# Single replacements in a nanobody against an allene oxide cyclase barrel-like protein

Target, an allene oxide cyclase barrel-like domain-containing protein from Actinomycetes: MISSGAARPLSRPRPRCPPGPRRFEESGTEIMYLDKLREVCHTNVHRESRPGVGHHLTFTEELYDVDGNLVSTSEGMAVVYGDPADGSLMQLMTATEKLADGTISWTGTVRQEDPNGTEFVVNSFPAIGVSGRYAGKTGTRTFKFVERPDEHTTICEATIYMED

Starting nanobody (VHH): ELQLVESGGGLVQAGGSLTVSCAASGFTFSRSVMHWSRQAPGKERELVATIYTLGNTKYADTVKGRFTISRDNAKNTLYLQMNSLKPEDTAMYYCARQPVNSLFLIYWGQGTQVTVSG

Modelled complex:
């Protein structure tokens, strides 16, 4: 009989990331890799009115593994800005993400307007370790938009990777 | 490539009913949040109804209980059933798409006119 503590520890069999050819120099040792995470993002109410450059929001997130276990929670913010090349609207996002054994932070941008149908591609952002097991480490946080079930909620599929 | 074409507008007596439609193409309709908005002469455009990707709906207070938004994903068509119409419902009605990654409504159709006499 398996008994877990109250916190949901980072319990991960090493996922089968397809072994790429050695494109990346192995400069770090994997210390954590979670994929196929269901990200539930809750935003402040933003009206359907057009946000302009400088418009901002805050958000919180819960991430669940395929078995429905809570893996992390996060708090973050985003700012809308215009792409200097063509004026199209972009969203700069940053968040701090709490896991069972430490925290990480990530920052990145996504396109707000998607006339070419790229809204469902994977977005990949650098991550840095803030505390605990991850302090001083680096990695990659990804997400892909999946659906918007209501005004305040966006569902994404996410990955978190950290290395020493 | 993206197209939103509204139809079904017309003249109707107060208390009557009318359905307007929006034929959509050039995007994944079933994965989009869809809206109806309207603009009366001399007024700002107002959001009337929204249908989210899982089928949840939301309505402006001015139309709640009278209007029903629905979608047929097999036909890529959005509908607005309007019952108990009032003269103040007279407006140009617009279909709008909000991509999942967008914080706001981006894509609009040409509109269809609804005129309620009474």
């Amino acid at each position: 009989m398996i008994s877990s503590g109250a916190a949901r520890p980072l319990s991960r069999p090493r996922p089968r990331c397809p072994p790429g050819p050695r494109r990346f120099e192995e400069s770090g040792t994997e210390i954590m890799y979670l994929d196929k995470l269901r990200e539930v993002c809750h935003t402040n109410v933003h009206r359907e009115s057009r946000p302009g450059v400088g418009h901002h929001l805050t958000f919180t997130e819960e991430l669940y593994d395929v078995d429905g276990n809570l893996v992390s929670t996060s708090e973050g913010m985003a700012v809308v800005y215009g792409d200097p090349a063509d004026g199209s609207l972009m969203q700069l996002m940053t968040a701090t993400e709490k896991l069972a054994d430490g925290t990480i932070s990530w920052t990145g941008t996504v396109r707000q307007e998607d006339p070419n149908g790229t809204e469902f591609v994977v977005n990949s952002f650098p991550a840095i370790g803030v505390s605990g097991r991850y302090a001083g480490k680096t990695g990659t946080r990804t997400f892909k938009f999946v659906e918007r079930p209501d005004e305040h909620t966006t569902i994404c599929e996410a990955t978190i990777y950290m290395e020493d | 490539e993206l197209q939103l074409v509204e139809s079904g507008g017309g003249l109707v007596q107060a208390g009557g009913s009318l359905t307007v439609s929006c034929a959509a193409s050039g995007f994944t309709f079933s994965r989009s949040v869809m809206h109806w908005s309207r603009q009366a002469p001399g007024k700002e455009r107002e959001l009337v109804a929204t249908i989210y990707t899982l089928g949840n709906t939301k309505y402006a207070d001015t139309v709640k209980g009278r209007f029903t938004i629905s979608r047929d994903n097999a036909k890529n068509t959005l509908y607005l059933q309007m019952n108990s119409l009032k003269p103040e419902d007279t407006a140009m009605y617009y279909c709008a798409r909000q991509p999942v990654n967008s914080l706001f409504l981006i894509y609009w159709g040409q509109g269809t006119q609804v005129t309620v006499s009474g």

The site combines strands and loops. The binder's CDR1 and CDR2 follow target V146 to E151, where R148 sits among acidic neighbours. CDR3 reaches the target's nonpolar P51, L57, F120 and F145 and its acidic D114 and E119. Numbering is sequential along each chain and follows no antibody scheme.

All structures and outcomes here are computed predictions, untested by experiment.

## Round 1: F104→R

F104→R in CDR3 lowers predicted affinity relative to the starting design. The phenylalanine rests against target P51 and L89, whereas the arginine variant cannot be placed reliably. A charged group probably suits these nonpolar neighbours poorly.

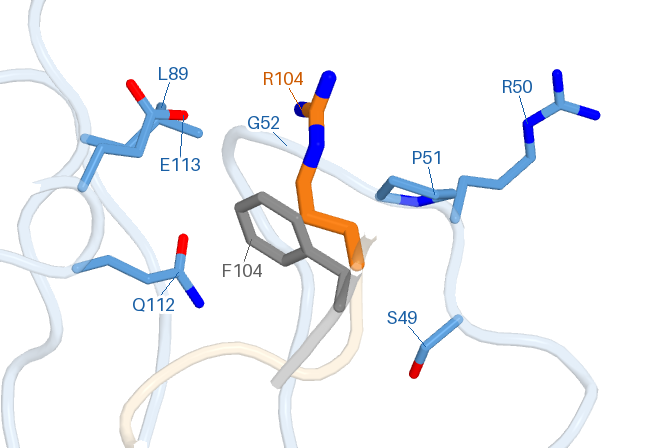
F104→R near target P51 and L89, with the old side chain gray, the new one orange and target residues blue. In every panel, a dashed line is a polar contact in that particular model; the discussion ignores those that don't recur across predictions.

## Round 2: V100→L

V100→L in CDR3 raises predicted affinity, giving the best design so far. Valine touches target F120 and E147, and its backbone hydrogen-bonds to target R148. Leucine keeps that bond, adds another from its backbone to target E119, and trades F120 for the target stretch from F145 to R148.

Elsewhere, binder Y52 gains contact with target R148, and binder S102 hydrogen-bonds to target Q112. The longer nonpolar side chain seems to fill the space better and may help seat its neighbours.

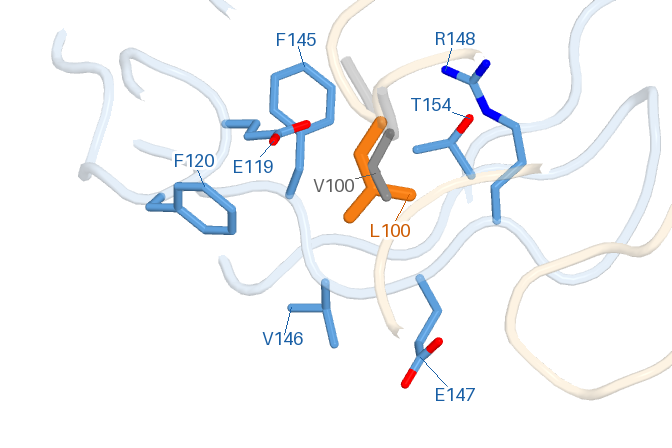
V100→L among target E119, F120 and F145 to R148.

## Round 3: Y52→H

With Y52→H in CDR2, predicted affinity is far lower than for the best design so far. Tyrosine lies along target R148, P149, D150 and E151, but histidine yields no dependable complex. Its smaller, more polar ring may cover this loop too poorly.

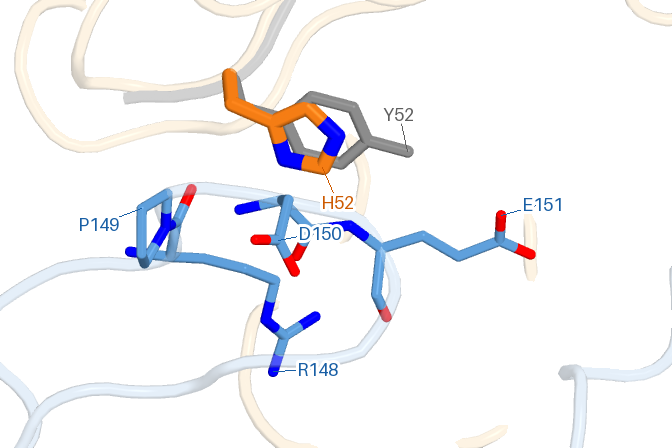
Y52→H, overlaid on the earlier design's pose, beside target R148 to E151.

## Round 4: R31→N

R31→N in CDR1 sharply lowers predicted affinity. Arginine contacts target F120 and hydrogen-bonds to the backbone of target F145. With asparagine, the binder's position is uncertain, perhaps because the side chain lacks both the reach and the positive charge suited to this acidic region.

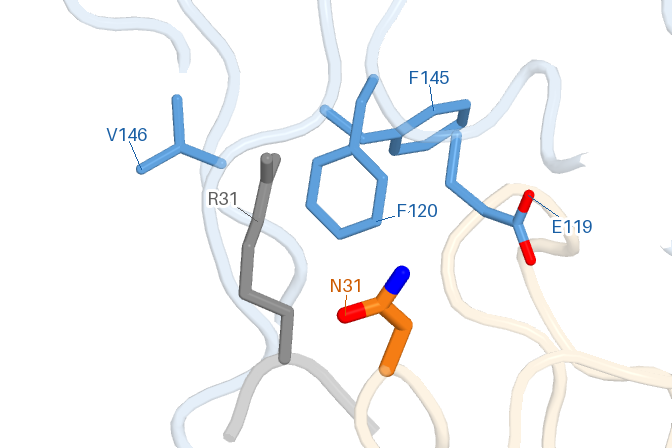
R31→N near target F120, F145 and V146.

## Round 5: N101→E

Predicted affinity is much lower after N101→E in CDR3. Asparagine hydrogen-bonds to the backbone of target R111 and lies against target E119 and F145, while the variant finds no convincing fit. Glutamate's side chain cannot donate a hydrogen bond and may be repelled by E119.

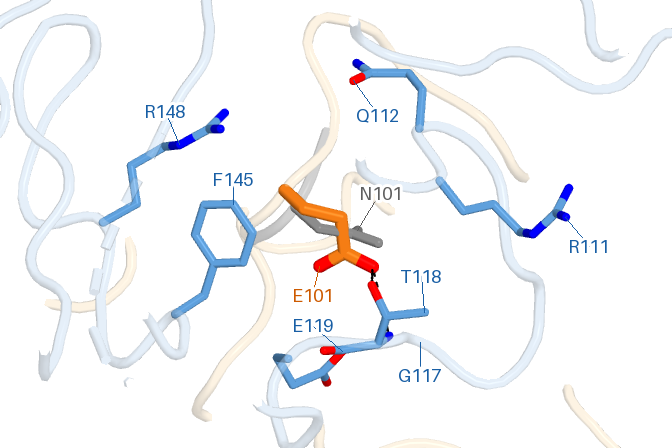
N101→E near target R111, E119 and F145.

## Round 6: F104→M

F104→M in CDR3 gives lower predicted affinity. In the best design so far, the ring meets target P51, H55, V80 and Q112. Methionine keeps all but Q112. Together with the arginine result, this suggests that a flat aromatic surface serves better here than a flexible chain.

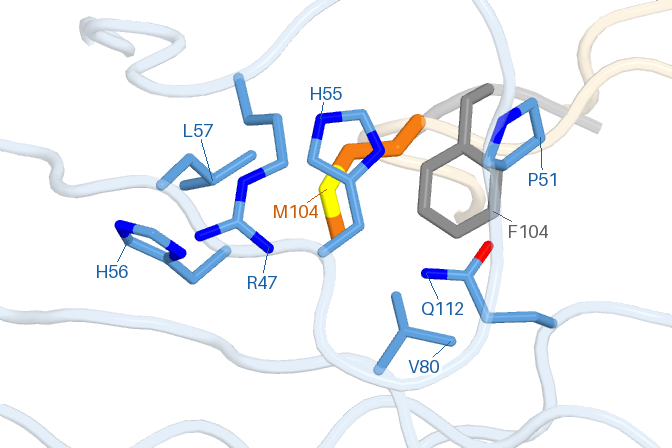
F104→M near target P51, H55, V80 and Q112.

## Round 7: S102→Y

S102→Y in CDR3 leaves predicted affinity far lower. Serine hydrogen-bonds to target Q112 and, through its backbone, to target R148. No reliable arrangement emerges with tyrosine, whose ring may be too bulky for the loop to hold those bonds.

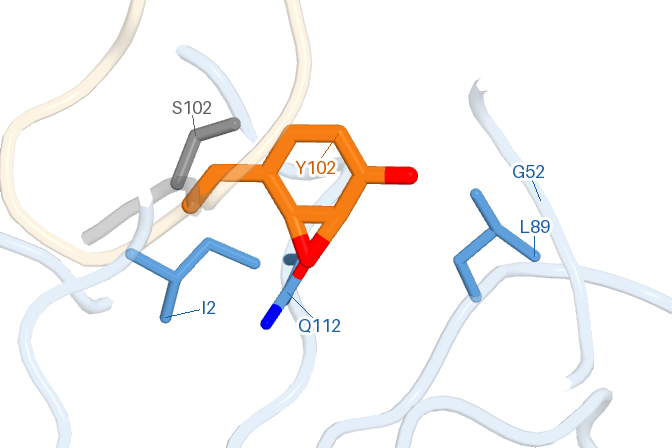
S102→Y near target L89 and Q112.

## Round 8: Y107→R

Predicted affinity falls with Y107→R in CDR3. Tyrosine leans on target P115, whereas arginine makes no lasting contact, although binder F104 picks up target L89. Aromatic rings pair well with proline, and a positive charge apparently cannot compensate, even with acidic residues nearby.

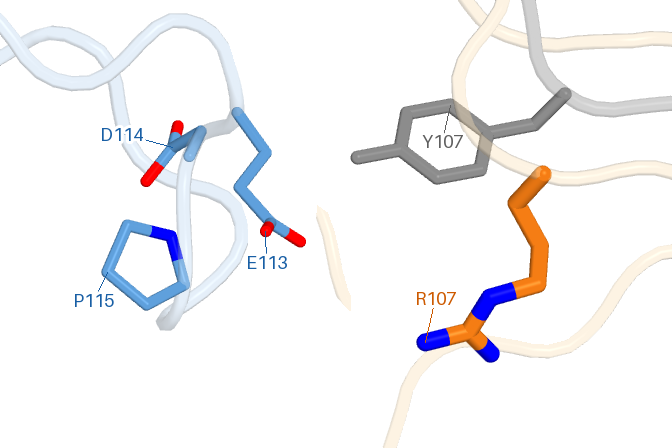
Y107→R beside target E113, D114 and P115.

## Round 9: V33→I

V33→I in CDR1 lowers predicted affinity. Both side chains touch target R148, and binder L100 gains contact with target E119. However, binder Y52 loses target R148, and binder T53 loses its hydrogen bond to target E147 and its backbone pairing with R148. The extra carbon may nudge CDR2 out of place.

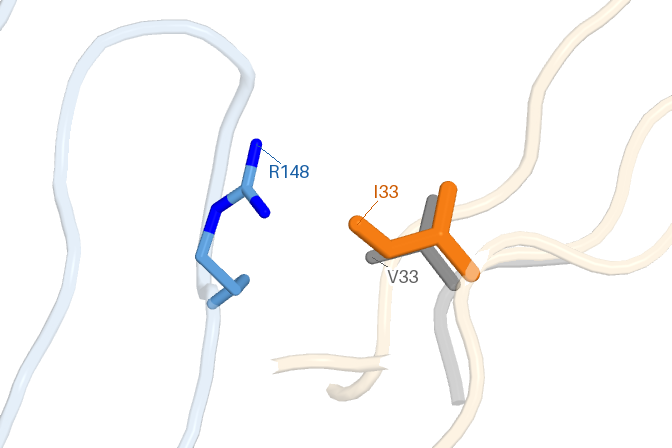
V33→I beside target R148.

## Round 10: L105→I

Predicted affinity is higher with L105→I in CDR3, which is carried forward alongside V100→L. Leucine only grazes target P51, and isoleucine only brushes target R47, so direct contacts explain little. The backbone of binder N101 gains a hydrogen bond to target Q112, hinting that branching closer to the backbone adjusts the loop's shape.

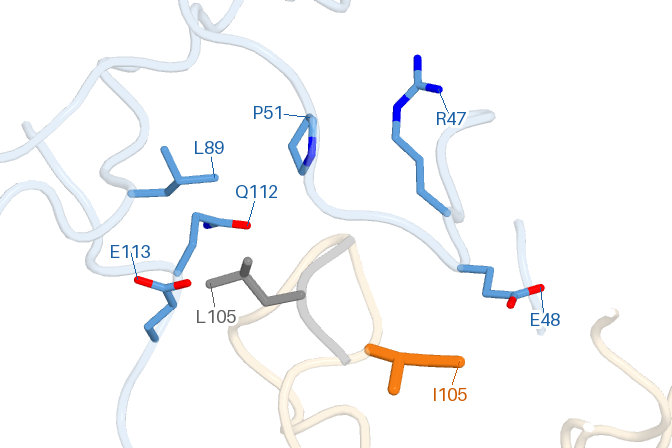
L105→I near target R47, P51 and Q112.

## Round 11: L103→F

L103→F in CDR3 brings predicted affinity below that of the best design so far. Leucine sits against target V45 and L57, with a backbone hydrogen bond to target Q112. Phenylalanine keeps the nonpolar contacts and adds target T43 and Q91, but loses the bond. Accommodating the ring may displace the backbone.

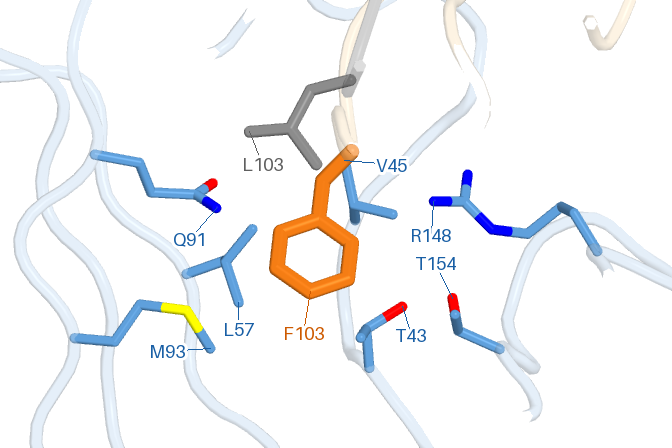
L103→F among target T43, V45, L57 and Q91.

## Round 12: T50→Y

T50→Y in CDR2 makes predicted affinity far lower. Threonine has no persistent target contact at this stage, so lost contacts do not explain why the variant cannot be placed with confidence. The large ring might crowd neighbouring binder residues.

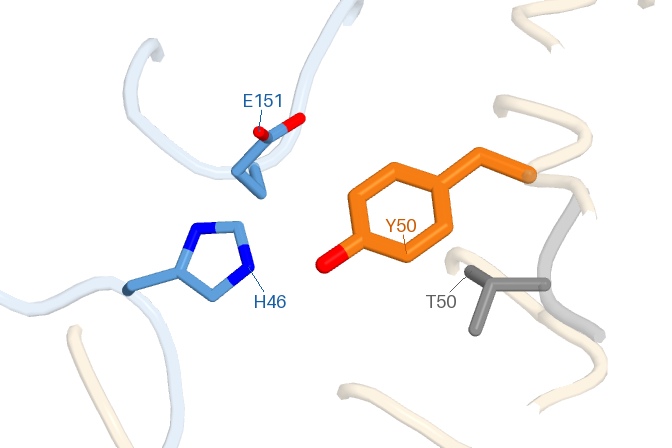
T50→Y near target H46 and E151.

## Round 13: T53→V

Predicted affinity drops steeply with T53→V in CDR2. Threonine hydrogen-bonds to target E147 and the backbone of target R148, and also pairs with R148 backbone to backbone. Valine gives no trustworthy complex. Since the two are similar in size, the missing hydroxyl is the likely cause.

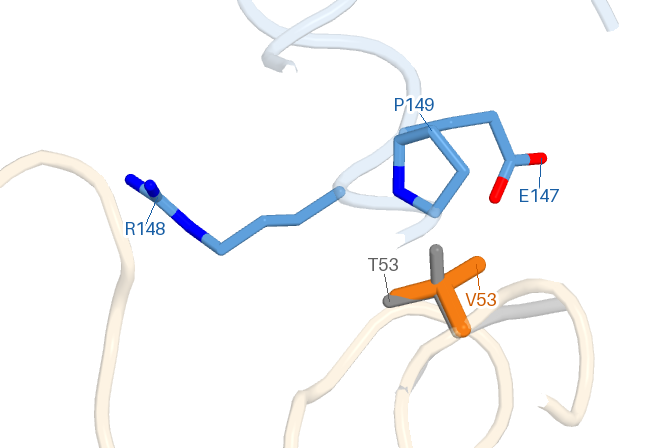
T53→V, overlaid on the earlier design's pose, beside target E147, R148 and P149.

## Round 14: I105→Y

I105→Y in CDR3 results in lower predicted affinity. Isoleucine's glancing contact with target R47 gives way to tyrosine lying against target E113, and the binder shifts. Making room for the ring may compromise the fit elsewhere.

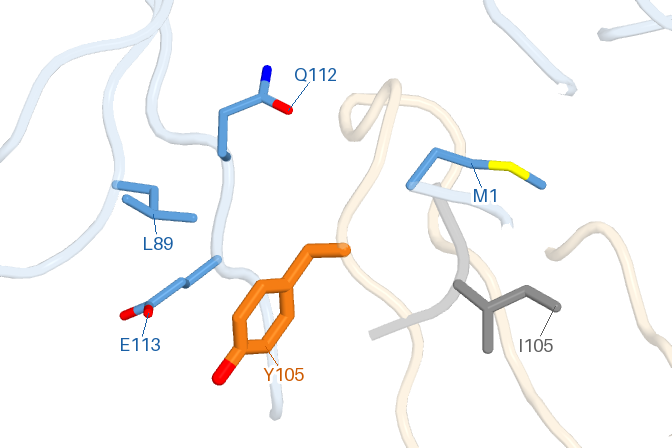
I105→Y near target Q112 and E113, with the old binder overlaid on the new pose.

## Round 15: R31→K

R31→K in CDR1 gives higher predicted affinity and is kept. In the preceding best design, arginine only hydrogen-bonds to the backbone of target V146. Lysine retains that bond, touches target F120 and forms a salt bridge with target E147. Binder L100 also regains target F120 and its backbone bond to target E119.

Unlike asparagine, lysine preserves length and charge, and its compact tip may fit better than arginine's broad one.

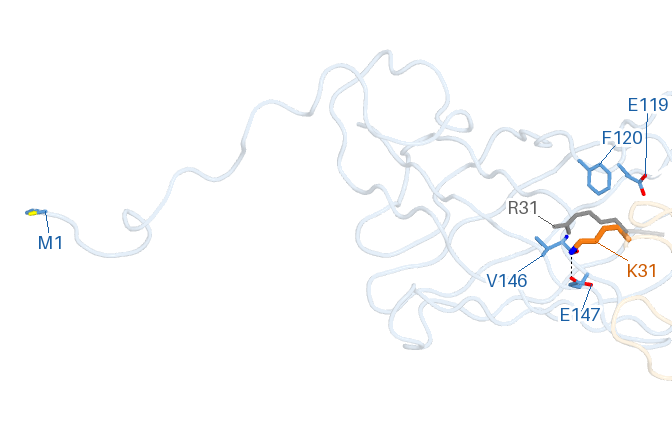
R31→K near target F120, V146 and E147.

## Round 16: T53→K

With T53→K in CDR2, predicted affinity is lower. The binder sits differently, and threonine's bonds to target E147 and R148 are exchanged for a salt bridge with target E119 and a hydrogen bond to the backbone of target T118. These apparently do not make up for the network around the hydroxyl.

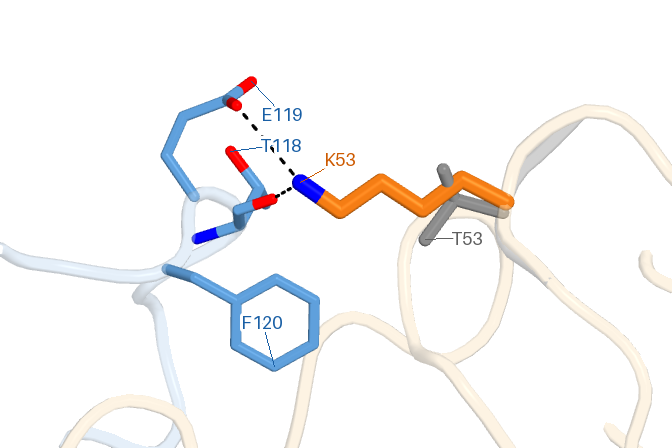
T53→K near target T118, E119 and F120, with the old binder overlaid on the new pose.

## Resulting design: R31→K + V100→L + L105→I

The best design overall: ELQLVESGGGLVQAGGSLTVSCAASGFTFSKSVMHWSRQAPGKERELVATIYTLGNTKYADTVKGRFTISRDNAKNTLYLQMNSLKPEDTAMYYCARQPLNSLFIIYWGQGTQVTVSG

Its predicted affinity is far higher than the starting design's, and its interface is modelled with confidence.

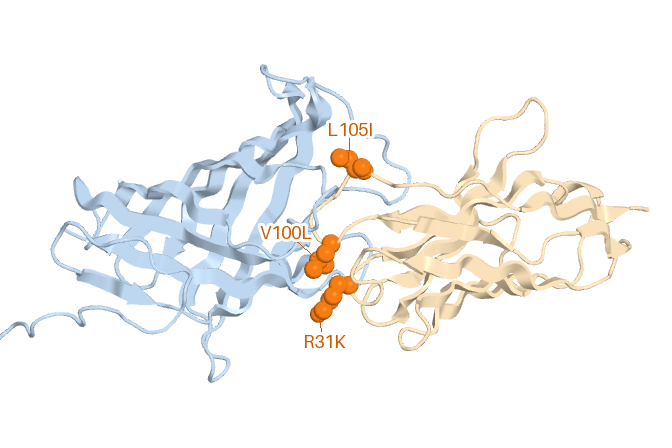
The whole final complex, target pale blue and binder pale orange, with binder K31, L100 and I105 as orange spheres.

## What this target wants from a binder

The predictions favor a binder that grips target F145 to E151. That calls for leucine at binder position 100, lysine at 31 to pair with target E147, tyrosine at 52 to cover the loop, and threonine's hydroxyl at 53, with a compact valine nearby at 33.

Across the rest of CDR3, they favor a neutral amide at 101, a small polar residue at 102, leucine at 103 against target V45 and L57, isoleucine at 105, and aromatic rings at 104 and 107 against target P51 and P115 respectively.

They disfavor extra bulk at binder positions 33, 50, 102, 103 and 105, negative charge at 101, and positive charge at 53, 104 or 107, despite the acidic surface. Modest changes do best when they preserve both side-chain chemistry and the hydrogen bonds to target E147, R148 and Q112.